# Fitting a helical minibinder to a ferredoxin-like sheet

An exposed β-sheet poses a mixed chemical problem: a binder must cover nonpolar surface without depriving neighbouring polar groups of hydrogen bonds. Here the sheet belongs to a bacterial AtuA-like ferredoxin-fold domain-containing protein, and the binder is a helical miniprotein of 63 residues.

Target sequence: MKIALSEIAYARSGDKGSQANIGLIAYNEKGYALLEKKLTLPLLLSYFSPLNPNQIIRYDLPNLLAFNIILKGVLKGGASECLSLDSQGKSLGQALLNLELELTEDERKEASSYKETK

Starting binder: ETYVERIYKEFNKPTTKEQRRKARKVFFEFVDISPYAWDDGGDDEFVRRELRRLLRRLKKIVQ

Folding the sequences together gives this model.
């Protein structure tokens, strides 16, 4: 089933010039493991391709159940389908939360719990 | 070693729920200012001061 990242994680973002930084935190260890495996650099490049990034870097923070995702060479020259992103440049985190993953029903149930086991 | 690399090492040290809760707050503050730090803003005194402040707070959390 397709689920949005917002069902298994939360995010914030900031930007400066042509660079954006997204902090993504899974609700629990199951969600982190699914994201580590499925939220690949090719997938992120495809999802953010309308912003024409020069580079995407994913830095993993397993002890926080978090990812730091850096988009380089974005926000140049303004007009994109995401005018709200330009006026709310700090909302690229919200854009990421709309990315959909294919999960099983059990995976969705386990990853959507707000309770960490560690 | 850059400030960013040092901060990432500290973000990998929390071992308890309380340490993680506190470190995640610092993490989102770091996310807010880190675009300035990844760019040529590394010479910016304000950014260096903020990164040092966040690093100091983070080290206390994981002590």
């Amino acid at each position: 089933m397709k689920i949005a990242l917002s069902e298994i994680a939360y995010a914030r973002s900031g930007d400066k010039g042509s660079q954006a930084n997204i902090g993504l935190i899974a609700y629990n260890e199951k969600g982190y493991a699914l994201l580590e495996k499925k939220l690949t650099l090719p997938l992120l490049l495809s999802y953010f391709s309308p912003l024409n990034p020069n580079q995407i870097i994913r830095y993993d923070l397993p002890n926080l159940l978090a990812f730091n995702i850096i988009l380089k060479g974005v926000l140049k020259g303004g007009a994109s389908e995401c005018l709200s992103l330009d006026s709310q440049g700090k909302s690229l985190g919200q854009a990421l939360l709309n990315l959909e993953l294919e999960l099983t029903e059990d995976e969705r149930k386990e990853a959507s719990s707000y309770k960490e086991t560690k | 070693e850059t400030y960013v690399e040092r901060i990432y090492k500290e973000f990998n040290k929390p071992t308890t729920k309380e340490q993680r809760r506190k470190a995640r707050k610092v993490f989102f503050e770091f996310v807010d200012i880190s675009p300035y730090a990844w760019d040529d803003g590394g010479d910016d005194e304000f950014v260096r001061r903020e990164l040092r402040r966040l690093l100091r707070r983070l080290k206390k959390i994981v002590q």

All structures and outcomes described here are computed, and none is measured. Each design mutates the binder and is compared with the best design so far, which only an improvement replaces.

## F27K

Binder F27, in helix 2, lies against target G23, I25, L61, L64, A66 and N68. With lysine here, the design is predicted to bind more weakly. The pose shifts, and the lysine keeps only target I25 and L64 while forming a salt bridge with E116. The ion pair probably cannot repay the lost nonpolar packing.

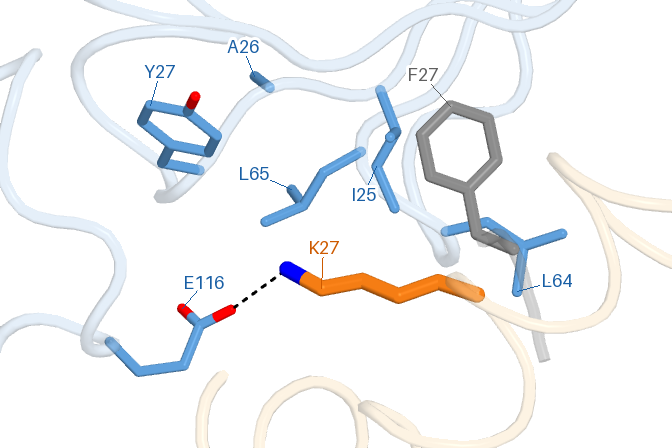
F27K near target I25, L64 and E116, with the old binder laid onto the new pose, the old side chain gray, the new one orange and target residues blue. Only one of the repeated predictions is pictured each time, with dashes for its possible hydrogen bonds; the discussion ignores those that don't recur across predictions.

## Y8F, R24E, V31A and P35V

Binder Y8, in helix 1, touches target Y59 and L61 and hydrogen-bonds to N68. In helix 2, R24 engages target I25, L64 and E116, V31 covers target S13 and N21 to G23, and P35 meets target G14 to K16 and N21. The modelled interface deteriorates sharply. Phenylalanine loses the hydrogen bond, alanine loses valine's packing, and glutamate leaves target L64 and pairs with K115 and K118, while binder V35 stays in contact. Any of these mutations could contribute.

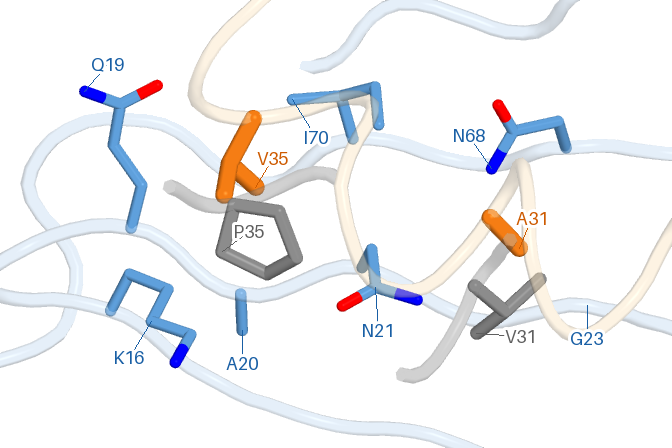
P35V and V31A beside target K16, Q19, N21 and G23.

## N12A

Binder N12, in helix 1, hydrogen-bonds through its backbone to target N63. Alanine is predicted to be beneficial and is carried forward. The bond survives, and the backbone of binder F11 now also bonds to target N63. Alanine's greater helix propensity may help position this turn.

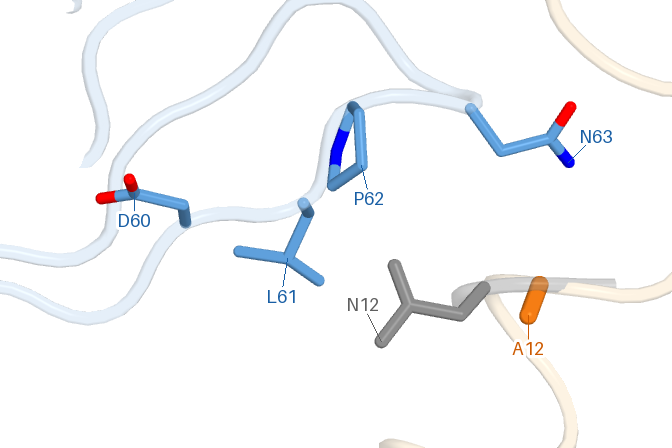
N12A beside target D60, L61, P62 and N63.

## F28S

Binder F28, in helix 2, covers target Y10, A11, R12, G23 and I25. The serine design is predicted to bind much more weakly. Serine only grazes target R12, and nearby packing against target I25 and L64 is lost, suggesting that this position needs nonpolar bulk.

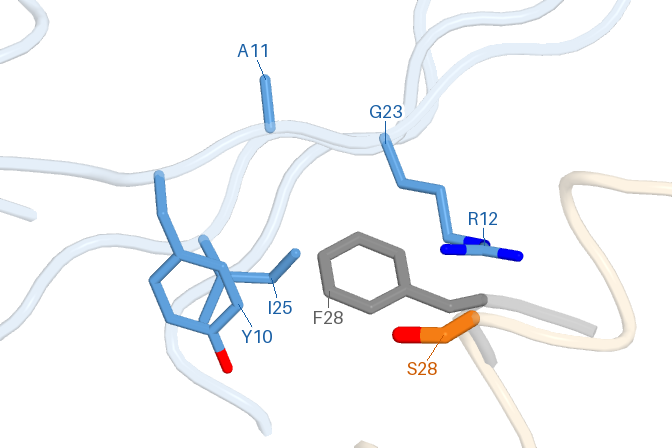
F28S with target Y10, A11, R12, G23 and I25.

## E1M, R24Q, W38E and D39K

Binder E1 has no stable partner, and R24 contacts target I25 and L64. Further along helix 2, W38 touches target Y59 and I70, and D39 pairs with target K72. The combination is predicted to be neutral and is not kept. Glutamine preserves arginine's hydrogen bond to the target L64 backbone, while positions 38 and 39 disengage. Their contacts appear dispensable, although gains elsewhere may compensate.

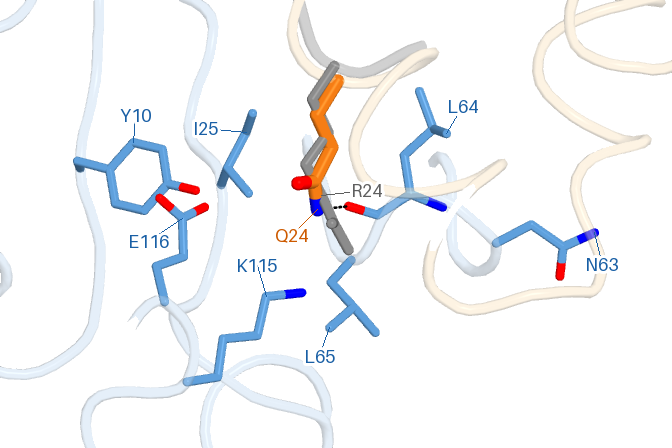
R24Q near target I25, L64 and E116.

## F27I, V31Y and Y36F

Binder F27 and V31 meet the sheet around target G23, and Y36, also in helix 2, touches target K16. These mutations are predicted to be strongly deleterious, and the binder cannot be placed reliably. Tyrosine may be too large for valine's space, but its effect is not isolated.

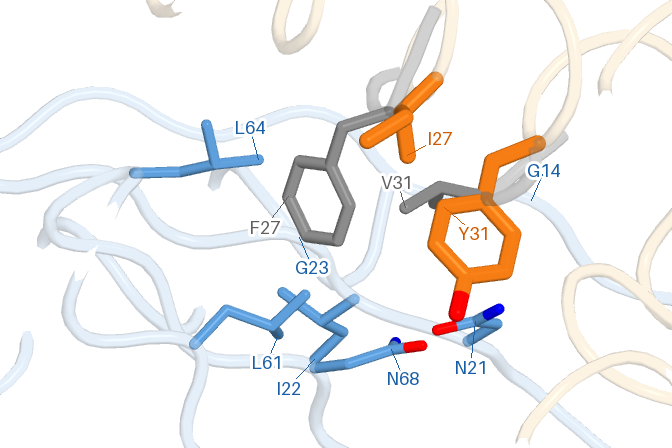
V31Y and F27I laid onto the earlier design's pose, near target N21, G23, L61 and L64.

## K13F, R20F, F27S and Y36H

Binder K13, in helix 1, grazes target N63, and R20, in helix 2, touches target N63, L64 and K118. F27 covers the patch around target I25, and Y36 meets target K16. Predicted binding is far weaker, with no dependable pose to inspect. Losing the F27 ring is one plausible cause, given the result for F27K.

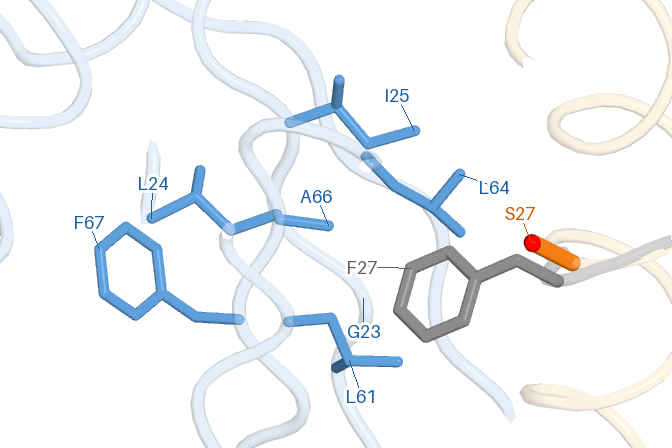
F27S laid onto the earlier design's pose, among target I25, L61, L64 and A66.

## K25E

Binder K25, in helix 2, makes no persistent target contact. Reversing its charge is predicted to be neutral, and the best design so far stands. Glutamate also finds no partner, which probably explains the indifference.

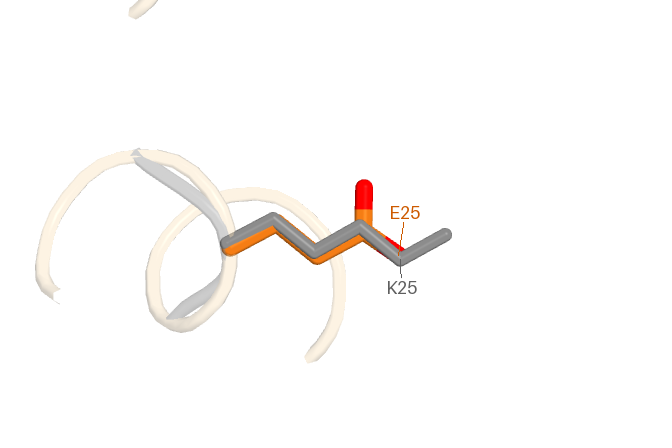
K25E, with no target residue close enough to be drawn.

## P14A, R24S and V31F

The backbone of binder loop residue P14 bonds to target N63, R24 bonds to the target L64 backbone, and V31 lies over target N21 to G23. The modelled interface deteriorates severely, leaving the pose uncertain. An aromatic residue at 31 again accompanies a large loss, consistent with crowding, though the other mutations may matter too.

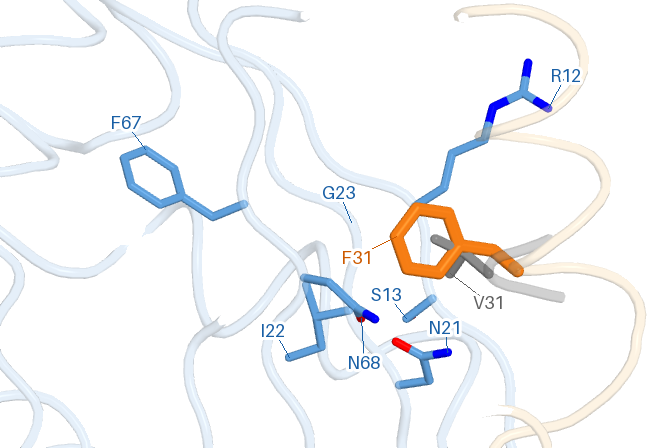
V31F with target S13, N21, I22 and G23.

## R20Y, F27N and P35F

Binder R20 and F27 both touch target L64, while P35 rests against target D15, Q19, A20 and N21. This design is predicted to bind much more weakly. No trustworthy pose emerges, so contacts cannot explain the result, although a polar amide seems a poor substitute for the F27 ring.

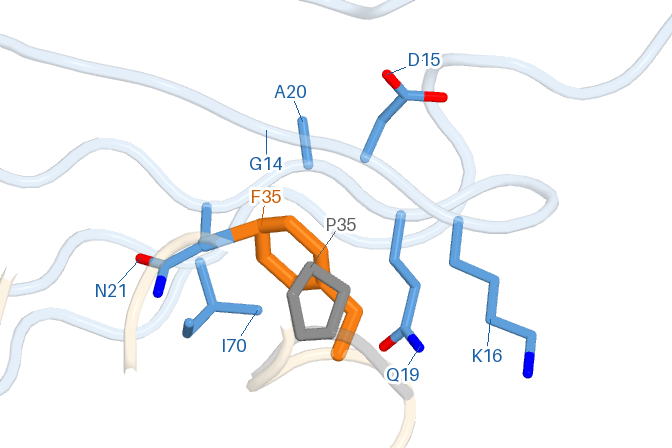
P35F near target D15, Q19, A20 and N21.

## K25E, F28L, S34Q and G42E

Binder K25 and loop residue G42 lack stable partners, F28 covers target Y10 to R12, G23 and I25, and S34, in helix 2, just reaches target N21. The modelled interface improves, and all four mutations are carried forward. Leucine retains packing against target R12 and I25, which serine could not, and glutamine hydrogen-bonds to target N21 and N68. A longer side chain that both donates and accepts hydrogen bonds plausibly suits these asparagines. Credit remains uncertain, however, since only the neutral K25E has been tested alone.

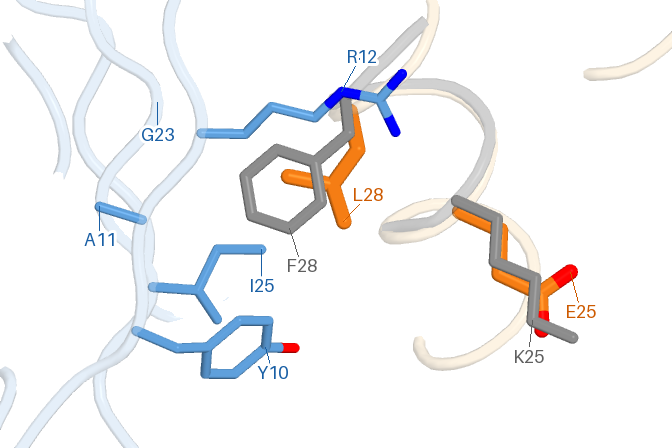
F28L and K25E, with target Y10, R12 and I25.

## D39E

Binder D39 now forms a salt bridge with target K16. Lengthening it to glutamate leaves predicted binding about the same, so aspartate stays. Glutamate touches target K16 and G17 without the salt bridge, apparently an even exchange.

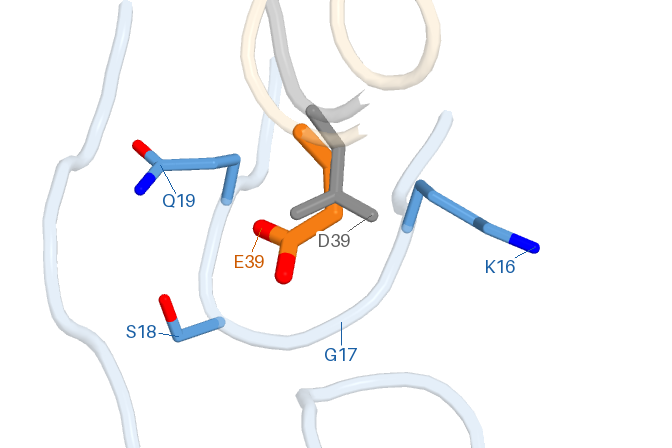
D39E beside target K16, G17, S18 and Q19.

## K17L

Binder K17, early in helix 2, touches target E116. Leucine is predicted to be neutral and is not adopted here. It contacts both target E116 and K118, but packing against this terminal loop may be worth little.

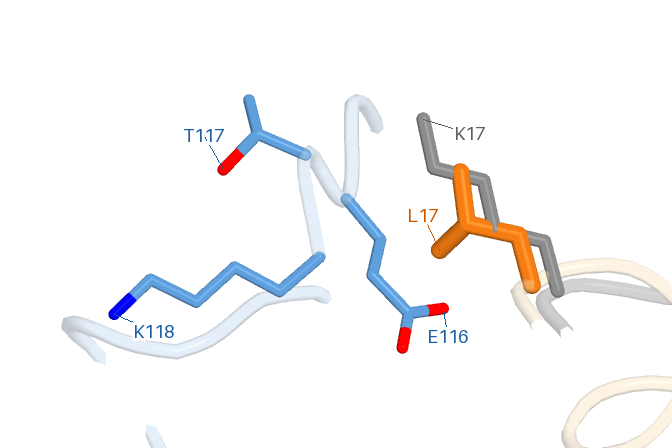
K17L beside target E116, T117 and K118.

## K9E

Binder K9, in helix 1, has no lasting contact with the target. With glutamate, the modelled interface is essentially unchanged, and lysine stays. The new side chain is equally unengaged, so its charge probably matters little.

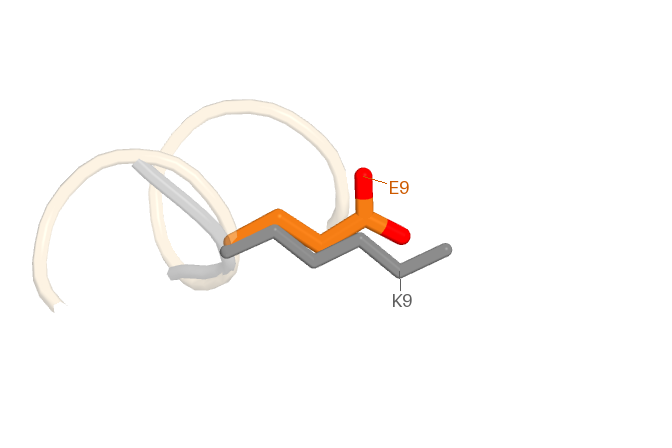
K9E, with no target residue near enough to show.

## F27Y

Tyrosine adds a hydroxyl to binder F27, whose ring contacts target G23, I25, L61, L64, A66 and N68. The mutation is predicted to be deleterious. Tyrosine keeps most of the packing and hydrogen-bonds to the target F67 backbone, but loses target N68. Removing water from the hydroxyl may cost more than the bond returns.

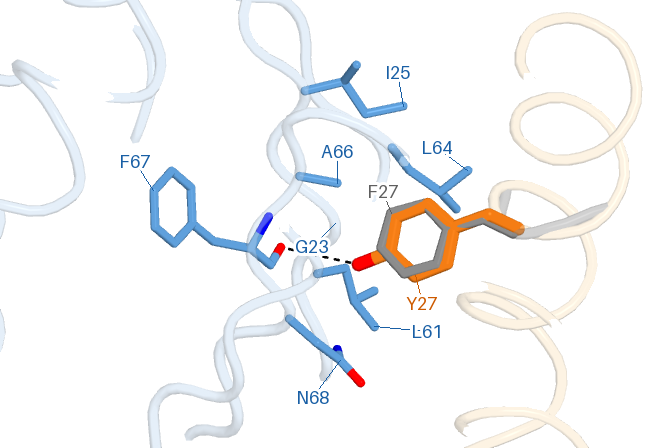
F27Y among target I25, L61, L64, F67 and N68.

## R20K, R24W and P35K

Binder R20 contacts target N63 and K118, R24 contacts target I25 and L64, and P35 meets target G14 to K16 and N21. Much weaker binding is predicted. The replacements keep some partners but lose target K118, I25, K16 and N21, and binder A12 loses its bond to target N63. The cost may be spread along the helix.

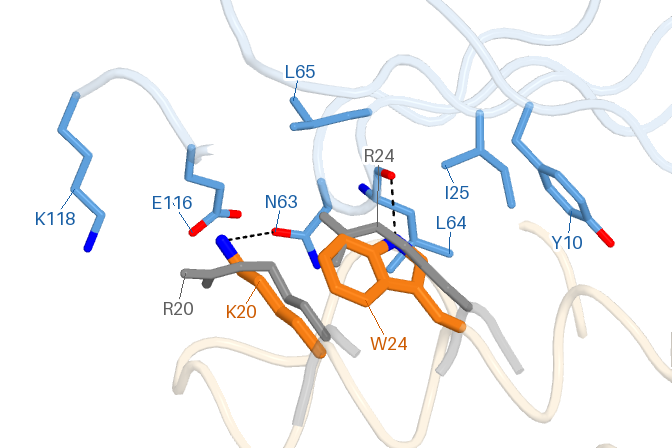
R24W and R20K near target I25, N63, L64 and K118.

## Y8S, R20P, A23G and Y36K

Binder Y8 engages target Y59, L61 and N68. In helix 2, R20 touches target N63 and K118, A23 touches target L64, and Y36 touches target K16. The modelled interface deteriorates greatly. The new residues make glancing contact at most, and proline and glycine may also destabilize the helix.

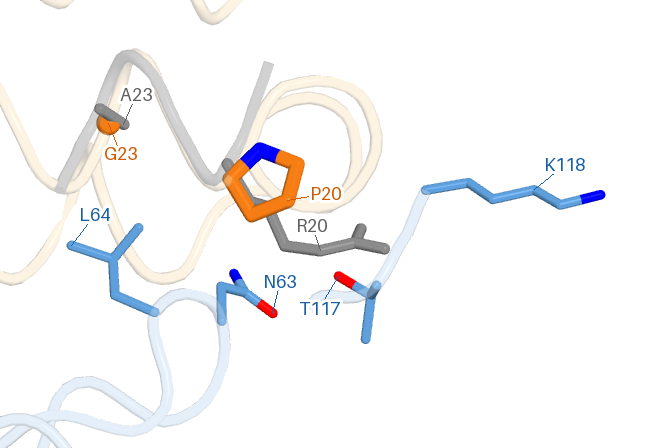
R20P and A23G near target N63, L64, T117 and K118.

## K17L, W38A and D40Y

Binder K17 touches target E116, W38 now rests against target Q19 and K72, and D40, late in helix 2, forms a salt bridge with target K16. This design is predicted to bind more tightly, and all three mutations are kept. Leucine adds contact with target K118, alanine only brushes target Q19, and tyrosine both packs against and hydrogen-bonds to target K16. Because K17L alone is neutral, the gain probably involves W38A, D40Y or the combination. Tyrosine may suit lysine by meeting both its hydrocarbon stem and its polar groups.

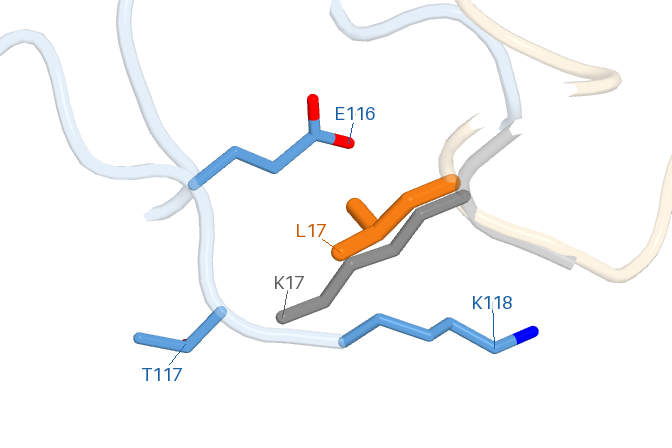
K17L with target E116, T117 and K118.

## F27Q

Binder F27 still occupies the patch around target I25, L61 and L64. Glutamine is predicted to be strongly deleterious. It keeps target I25 and L61 and hydrogen-bonds to target N68, but binder Q34 loses its own bond to that residue and binder V31 loses some packing. As with lysine and tyrosine, a new polar interaction seems unable to match the fit of phenylalanine.

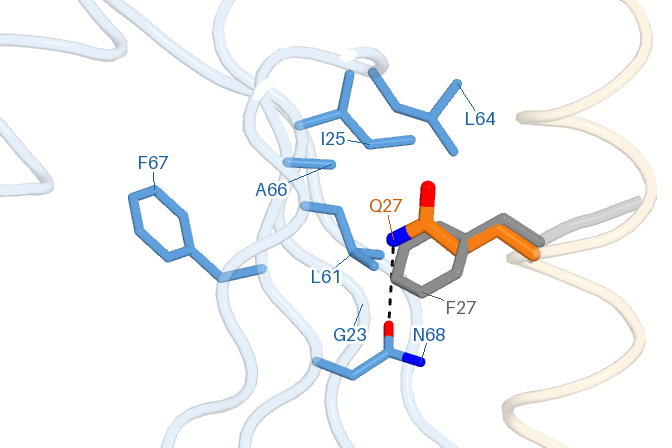
F27Q among target G23, I25, L61, L64 and N68.

## The resulting binder

The best design overall carries N12A, K17L, K25E, F28L, S34Q, W38A, D40Y and G42E. Its interface is modelled with confidence, and it is predicted to bind much more tightly than the starting binder.

Final sequence: ETYVERIYKEFAKPTTLEQRRKAREVFLEFVDIQPYAADYGEDDEFVRRELRRLLRRLKKIVQ

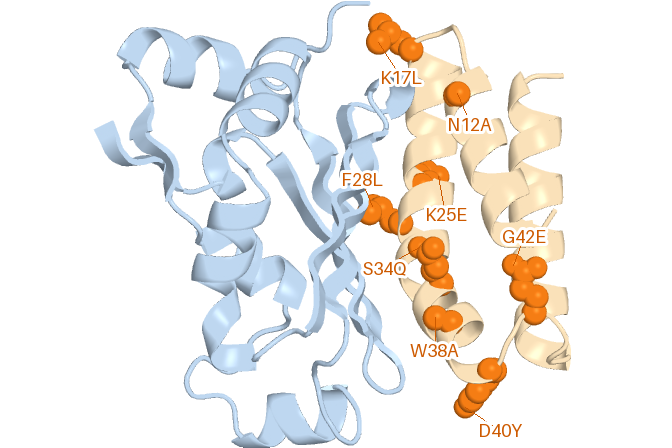
The final complex, with the target pale blue, the binder pale orange and side chains that differ from the start as orange spheres.

## What the predictions favor

The predictions favor a nonpolar helix face over target G23, I25, L61 and L64. Phenylalanine at binder position 27 outperforms every replacement tried. Position 28 appears to need hydrophobic bulk, which leucine can supply. Compact V31 and P35, and Y8 against target Y59, L61 and N68, seem worth preserving, although that evidence comes from combined mutations.

Around this core, the favored design has alanine at 12 with backbone bonds to target N63, a donor at 24 for the target L64 backbone, glutamine at 34 for target N21 and N68, and tyrosine at 40 against target K16. Of these, only alanine's benefit is isolated. Charge reversal at binder positions 9 and 25 matters little, and W38 appears dispensable.

The predictions disfavor polar groups at 27, even when they gain a hydrogen bond or salt bridge, and a small polar residue at 28. Less certainly, they argue against aromatic residues at 31 and helix-breaking residues at 20 and 23.